# Designing a nanobody against a cyanobacterial ferredoxin

A leucine stands between a cysteine and a glycine in a loop of this ferredoxin from Cyanophyceae, offering a binder a hydrophobic side chain amid backbone groups that can form hydrogen bonds. The binder is a nanobody, and each candidate is compared with the best design so far, called the reference. All structures are modeled, and every binding verdict is a prediction drawn from them.

Target sequence: MNSSPIRQVFVCQHLTCSKDGAAKVLATLQQQKIVNVSIKACGCLGLCGSGPIVVVFPDNVYYWHVTPKKALAIIETHLLGNVEIPSMMHPRLHPN

Starting nanobody: EVQLVESGGGLVQAGGSLRLSCVASGINISDHPLAWYRQPPGNERDWVATIIKHVPDYADSVKGRFTVSRDNAKNTLYLQMNSLEPEDTATYYCWDLLYNIWGQGTLVTVSS

Predicted structure:
Amino acid sequence: MNSSPIRQVFVCQHLTCSKDGAAKVLATLQQQKIVNVSIKACGCLGLCGSGPIVVVFPDNVYYWHVTPKKALAIIETHLLGNVEIPSMMHPRLHPN
Amino acid sequence: EVQLVESGGGLVQAGGSLRLSCVASGINISDHPLAWYRQPPGNERDWVATIIKHVPDYADSVKGRFTVSRDNAKNTLYLQMNSLEPEDTATYYCWDLLYNIWGQGTLVTVSS
Repeated sequence: MNSSPIRQVFVCQHLTCSKDGAAKVLATLQQQKIVNVSIKACGCLGLCGSGPIVVVFPDNVYYWHVTPKKALAIIETHLLGNVEIPSMMHPRLHPN
Repeated sequence: EVQLVESGGGLVQAGGSLRLSCVASGINISDHPLAWYRQPPGNERDWVATIIKHVPDYADSVKGRFTVSRDNAKNTLYLQMNSLEPEDTATYYCWDLLYNIWGQGTLVTVSS
């Protein structure tokens, strides 16, 4: 039986946009320990107006405009269920 | 050992061009979000450009003059700098956002 994939999740924010949104998203993700998943803050990626952004590696998936409710969906569907959420993906980084 | 090493800096006259390289060793950077920053003398580091997947983004002050790219076969990030101005004088750094690793920097001096 294959084990769950190892993942690194980063919560990134713009320094010039909303100062509170990314912290709530990070806290929401960190409330639940998930086997083989680490969750960290990261700095500005230069994607002004797209934050908060949640990045999942090695999956290479970038979610944008993430709220605490969307963060719960990422936990349940992507991190626990191993199913990506295309409707929440950043459109410039995930065309189609 | 994981390292990022910048090269290609130097002294150039205004209007000139330079191409900076950032070579990674100890990691494969082809899928990583990568950025160029610069630190003018006596100032803070300023964002210059980011490349995520194959999508570049630029600071307004360099847009149209600078081009970021990567060569996955050579594990290298590039910054092509054209139409250089004295205000572009700075130490240029590459940054791997996934591993949070910075290079040591390469100095670019643009004379008037």

Numbering is sequential along each chain, with no antibody scheme applied. The leucine is target L45. At the start, binder L97 rests against it, while binder L98 meets target F10 and F57, and binder I52, K53 and V55 gather around target L93.

## P33R, V55Y and L97G

Changing P to R at position 33 (CDR1), V to Y at position 55 (CDR2) and L to G at position 97 (CDR3) is predicted to diminish binding greatly. Originally, P33 grazes target F57 and Y62, binder V55 meets target L93, and L97 covers target L45. The candidate has no reliable pose. Removing a hydrophobic side chain while adding bulk elsewhere could spoil the fit, but the mutations cannot be judged separately.

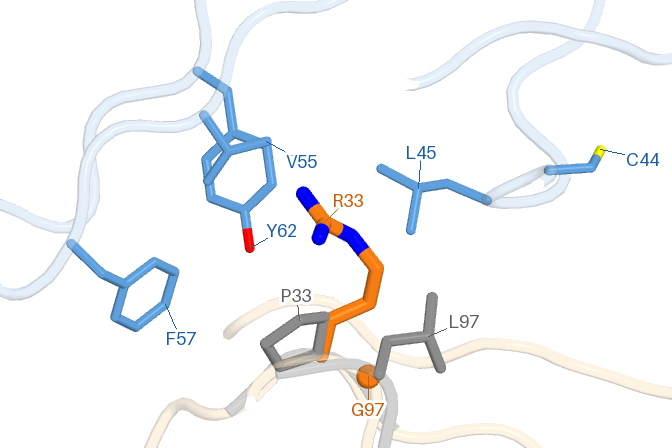
P33R and L97G are overlaid on the earlier pose near target L45, F57 and Y62, with old side chains gray, new ones orange and target residues blue. Only one of the repeated predictions is pictured each time, with dashes for its possible hydrogen bonds; the text follows the consensus of the predictions, so the two can differ.

## I52W

Mutating I to W at position 52, in CDR2, is predicted to leave binding about the same. Isoleucine touches target L47, Y62 and L93. Tryptophan keeps these, reaches target C12, C44 and I53, and hydrogen-bonds to the target's L45 backbone. Other contacts form too, but binder K53 loses its bond to the backbone of target N60, so gains and losses may cancel. The reference stays.

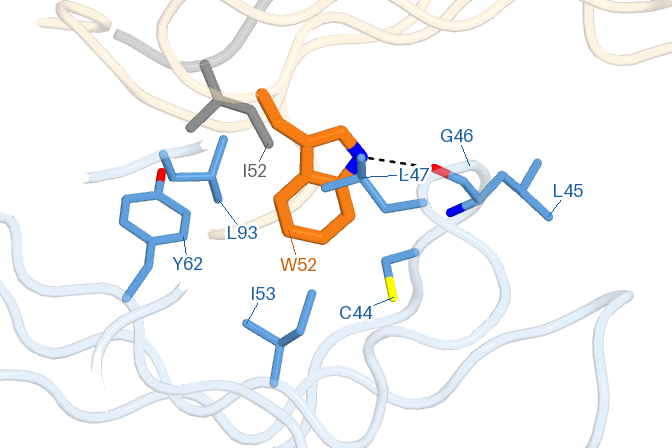
I52W is shown with target C44, L45, L47, Y62 and L93.

## I52E, W95Y and L98H

This candidate combines I to E at position 52 with two CDR3 mutations, W to Y at position 95 and L to H at position 98. The set is predicted to be very harmful, and no dependable pose emerges. In the reference, W95 has no stable contact, while I52 and L98 lie against largely hydrophobic surfaces. Charged or polar replacements may be costly there, since burial strips away their water.

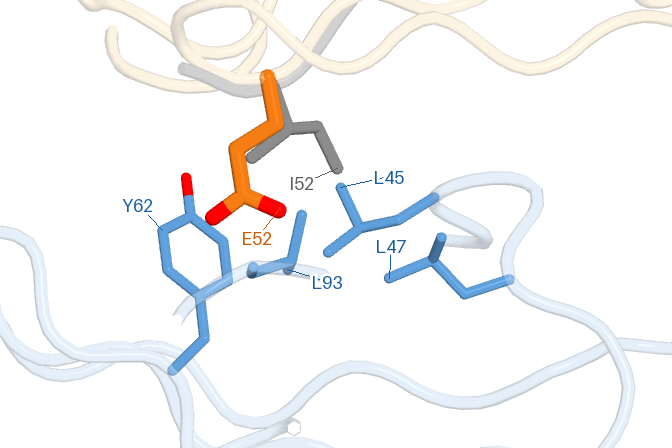
I52E is overlaid on the earlier pose beside target L45, L47, Y62 and L93.

## D31S

In CDR1, D to S at position 31 is predicted to be harmless, though no help. Both side chains only brush target F57 and N60, which may explain why the charge matters little. Binder T50 and D57 pick up contacts with target L45 and L47, respectively, but the mutation is not kept.

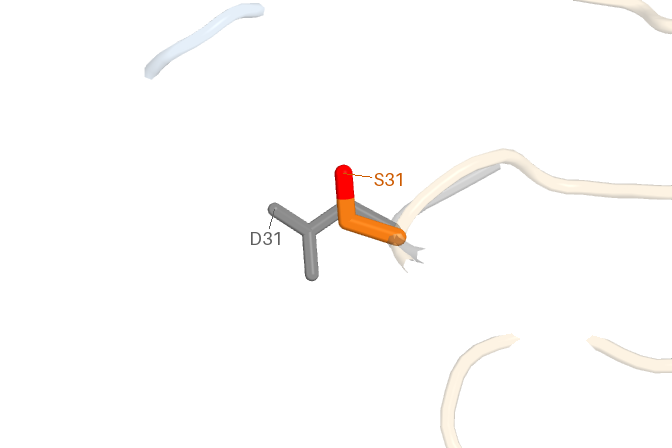
D31S is shown with no target residue close enough to draw.

## P33V, K53V and L97V

Three mutations, P to V at position 33, K to V at position 53 (CDR2) and L to V at position 97, are together predicted to diminish binding. The reference's K53 bonds to the target's N60 backbone and lies along Y62, L93 and H94. Valine's side chain cannot make that bond, and at 97 it has less reach toward target L45. With the pose uncertain, these explanations are tentative.

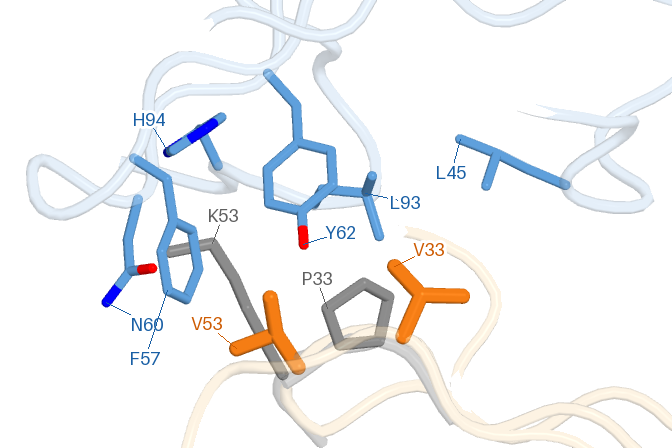
K53V and P33V are shown with target F57, N60, Y62, L93 and H94.

## H32Y

Replacing H with Y at position 32, in CDR1, is predicted to boost binding. Histidine has no lasting contact, whereas tyrosine settles against target F57, a natural partner for an aromatic ring. Binder Y37 also gains a hydrogen bond to the target's C44 backbone, and binder W47 and T50 meet target L45. The benefit may therefore include better seating of the whole nanobody. This candidate becomes the reference.

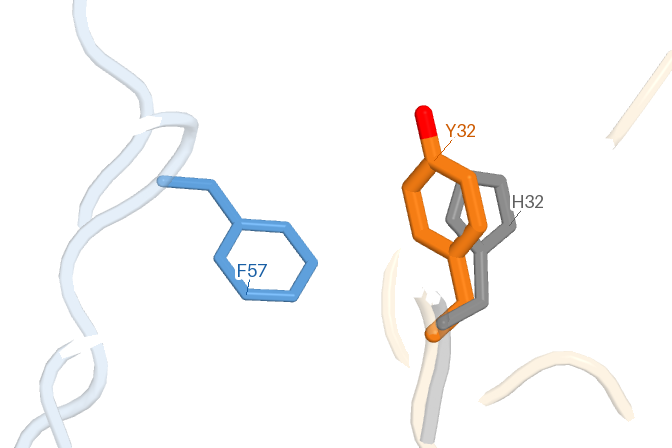
H32Y is shown beside target F57.

## P33I, I52L and L97F

Combining P to I at position 33, I to L at position 52 and L to F at position 97 is predicted to diminish binding sharply. In the reference, P33 touches target F57, I52 sits among target L45, L47, Y62 and L93, and L97 meets target C42 and L45. The candidate cannot be placed with confidence. All three replacements are hydrophobic, which suggests that shape matters too.

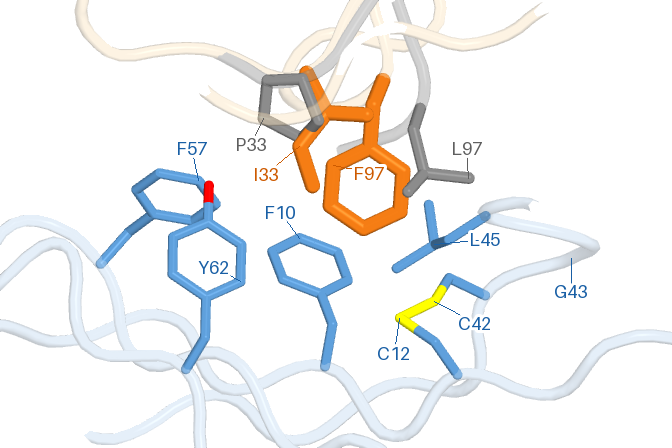
L97F and P33I are shown with target F10, C42, L45, F57 and Y62.

## L97Y

On its own, L to Y at position 97 is predicted to be harmful. Tyrosine retains leucine's contacts with target C42 and L45, adds G43 and C44, and hydrogen-bonds to the backbone of C44 and L45. These contacts do not explain the decline, a reminder that touching more residues need not improve a design.

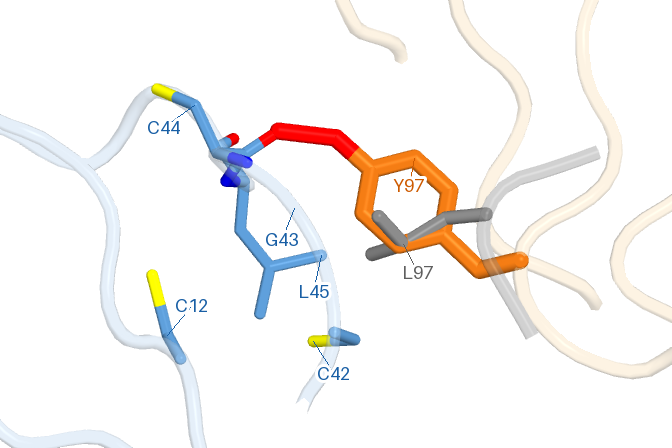
L97Y is shown with target C42, G43, C44 and L45.

## I52T, K53E and L98F

Binding is predicted to diminish with I to T at position 52, K to E at position 53 and L to F at position 98. No trustworthy pose is found. Threonine offers less hydrophobic surface than I52, glutamate cannot donate K53's hydrogen bond to target N60, and phenylalanine may crowd target F10 and F57, where L98 sits. Any of these could contribute.

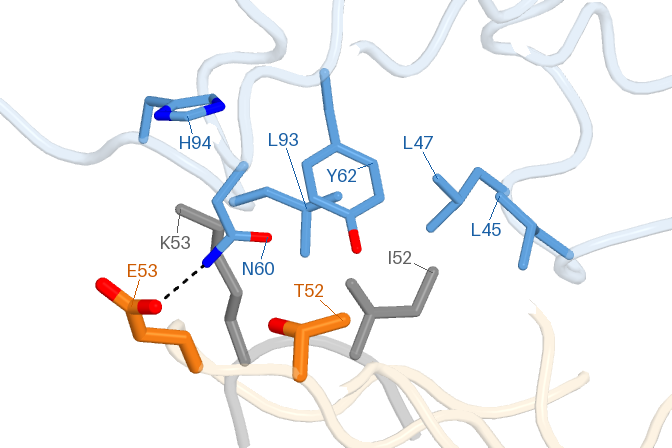
I52T and K53E are shown with target L45, L47, N60, Y62 and L93.

## I52Y

The single mutation I to Y at position 52 is predicted to be harmful. Isoleucine's fit among target L45, L47, Y62 and L93 gives way to an uncertain pose. Size alone is a poor explanation, since the larger tryptophan is tolerated, albeit in the starting design. Tyrosine's particular shape or hydroxyl may be the difficulty.

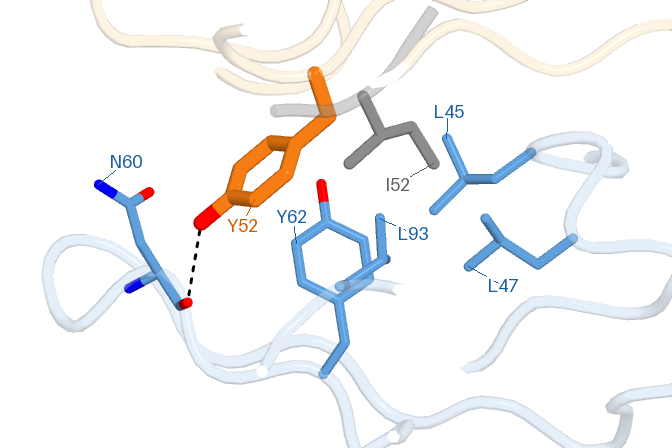
I52Y is shown with target L45, L47, Y62 and L93.

## T50K, K53L and L97Q

Together, T to K at position 50 (CDR2), K to L at position 53 and L to Q at position 97 are predicted to diminish binding. T50 touches target L45 and bonds to its backbone, whereas lysine only meets target G46. L53 keeps target Y62 and L93 but lacks the N60 bond, and Q97 keeps target L45 but loses C42. Binder Y37 and W47 also lose contacts with this loop, so a looser hold on it is a plausible cause.

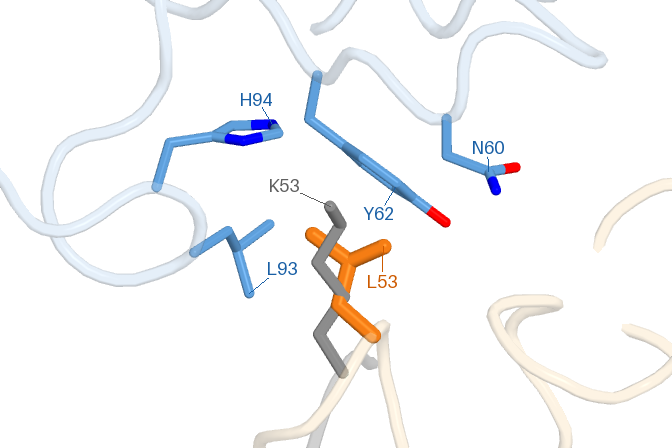
K53L is shown with target N60, Y62, L93 and H94.

## K53W

With K to W at position 53, predicted binding is essentially unchanged. Tryptophan gives up lysine's bond to the target's N60 backbone but spreads across N60, Y62, L93 and H94. Binder L97 gains target F57, while binder I52 loses target L45 and L47. Broader packing may offset the losses, and the reference stands.

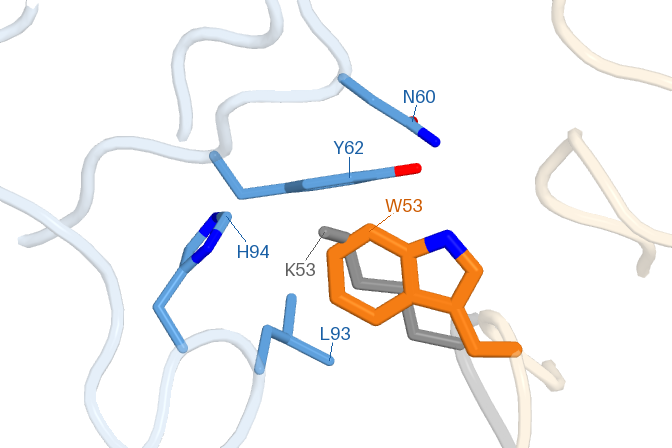
K53W is shown with target N60, Y62, L93 and H94.

## T50S, K53R and D57F

Three CDR2 mutations, T to S at position 50, K to R at position 53 and D to F at position 57, are jointly predicted to be helpful. Serine preserves threonine's bond to the target's L45 backbone, though not its packing. Arginine, with more hydrogen-bond donors than lysine, bonds to the backbone of target L93 as well as N60. Binder F57 trades aspartate's bond to the target's L47 backbone for packing against L47, R92 and L93. No mutation can be credited alone, and all three enter the reference.

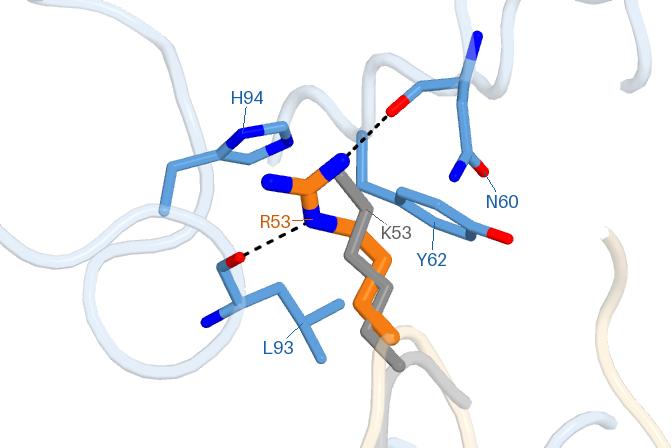
K53R is shown with target N60, Y62, L93 and H94.

## P33A, L98M and N100D

Changing P to A at position 33, L to M at position 98 and N to D at position 100 (CDR3) is predicted to boost binding. Proline lies against target F57 and Y62, while alanine only skims target L45 and Y62. M98 keeps leucine's contact with target F57, exchanges F10 for P58, and bonds through its own backbone to target Q8. Neither residue at 100 makes a stable contact.

Binder Y32 now bonds to the target's P58 backbone, and binder W95 reaches target C42. The smaller alanine and flexible methionine may let these loops settle closer, though their effects are not isolated. All three mutations carry forward.

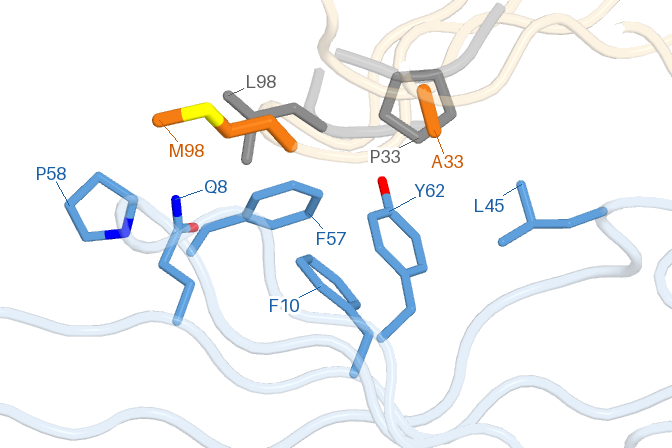
L98M and P33A are shown with target Q8, F10, F57, P58 and Y62.

## Y32F, A33F and I52L

The combination of Y to F at position 32, A to F at position 33 and I to L at position 52 is predicted to be very harmful. F32 lacks the hydroxyl that bonds to target P58, and it also loses tyrosine's contacts with target F57 and N60. F33 presses on target L45, while L52 loses that contact and binder W95 leaves target C42. Bulk at 33 may displace its neighbors, but the blame cannot be divided.

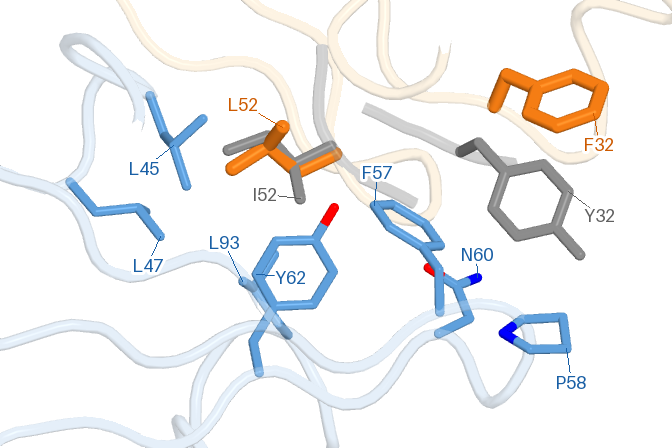
I52L and Y32F are shown with target L45, L47, F57, P58 and Y62.

## L34Q

In CDR1, L to Q at position 34 is predicted to be harmless but brings no gain. Neither residue holds a contact with the target, which probably explains the indifference. The reference keeps its leucine.

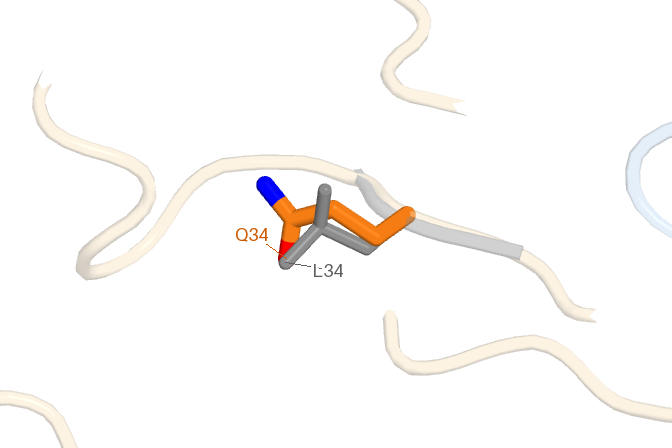
L34Q is shown with no target residue near enough to draw.

## What the predictions favor

The best design carries Y32, A33, S50, R53, F57, M98 and D100. It has a confidently modeled interface and is predicted to bind far better than the starting nanobody.

Final sequence: EVQLVESGGGLVQAGGSLRLSCVASGINISDYALAWYRQPPGNERDWVASIIRHVPFYADSVKGRFTVSRDNAKNTLYLQMNSLEPEDTATYYCWDLMYDIWGQGTLVTVSS

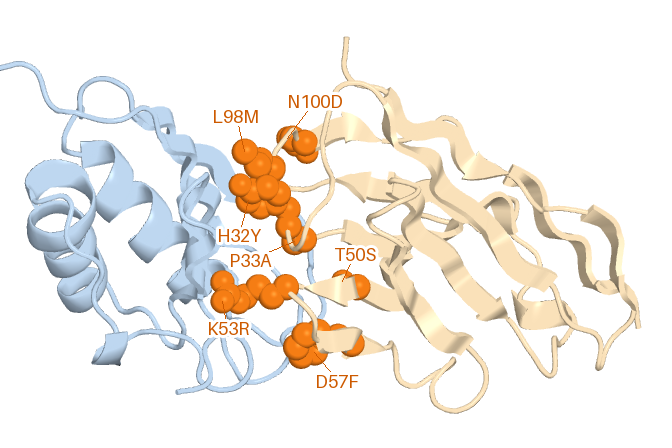
The final complex shows the target in pale blue, the binder in pale orange and the mutated side chains as orange spheres.

The predictions favor enclosing target L45 with hydrophobic side chains, here binder W47, I52, W95 and L97, while the hydroxyls of binder Y37 and S50 bond to that loop's backbone. Around target F57, they favor tyrosine at binder position 32, the only mutation shown to improve predicted binding by itself, with leucine at 97 and methionine at 98. Around target Y62 and L93, the preferred set is isoleucine at 52, a long hydrogen-bond donor at 53, valine at 55 and an aromatic ring at 57.

The predictions argue against tyrosine at binder positions 52 and 97. More tentatively, because the evidence comes from combined mutations, they discourage bulky residues at 33, acidic residues at 52 and 53, lysine at 50, and small or polar replacements for L97.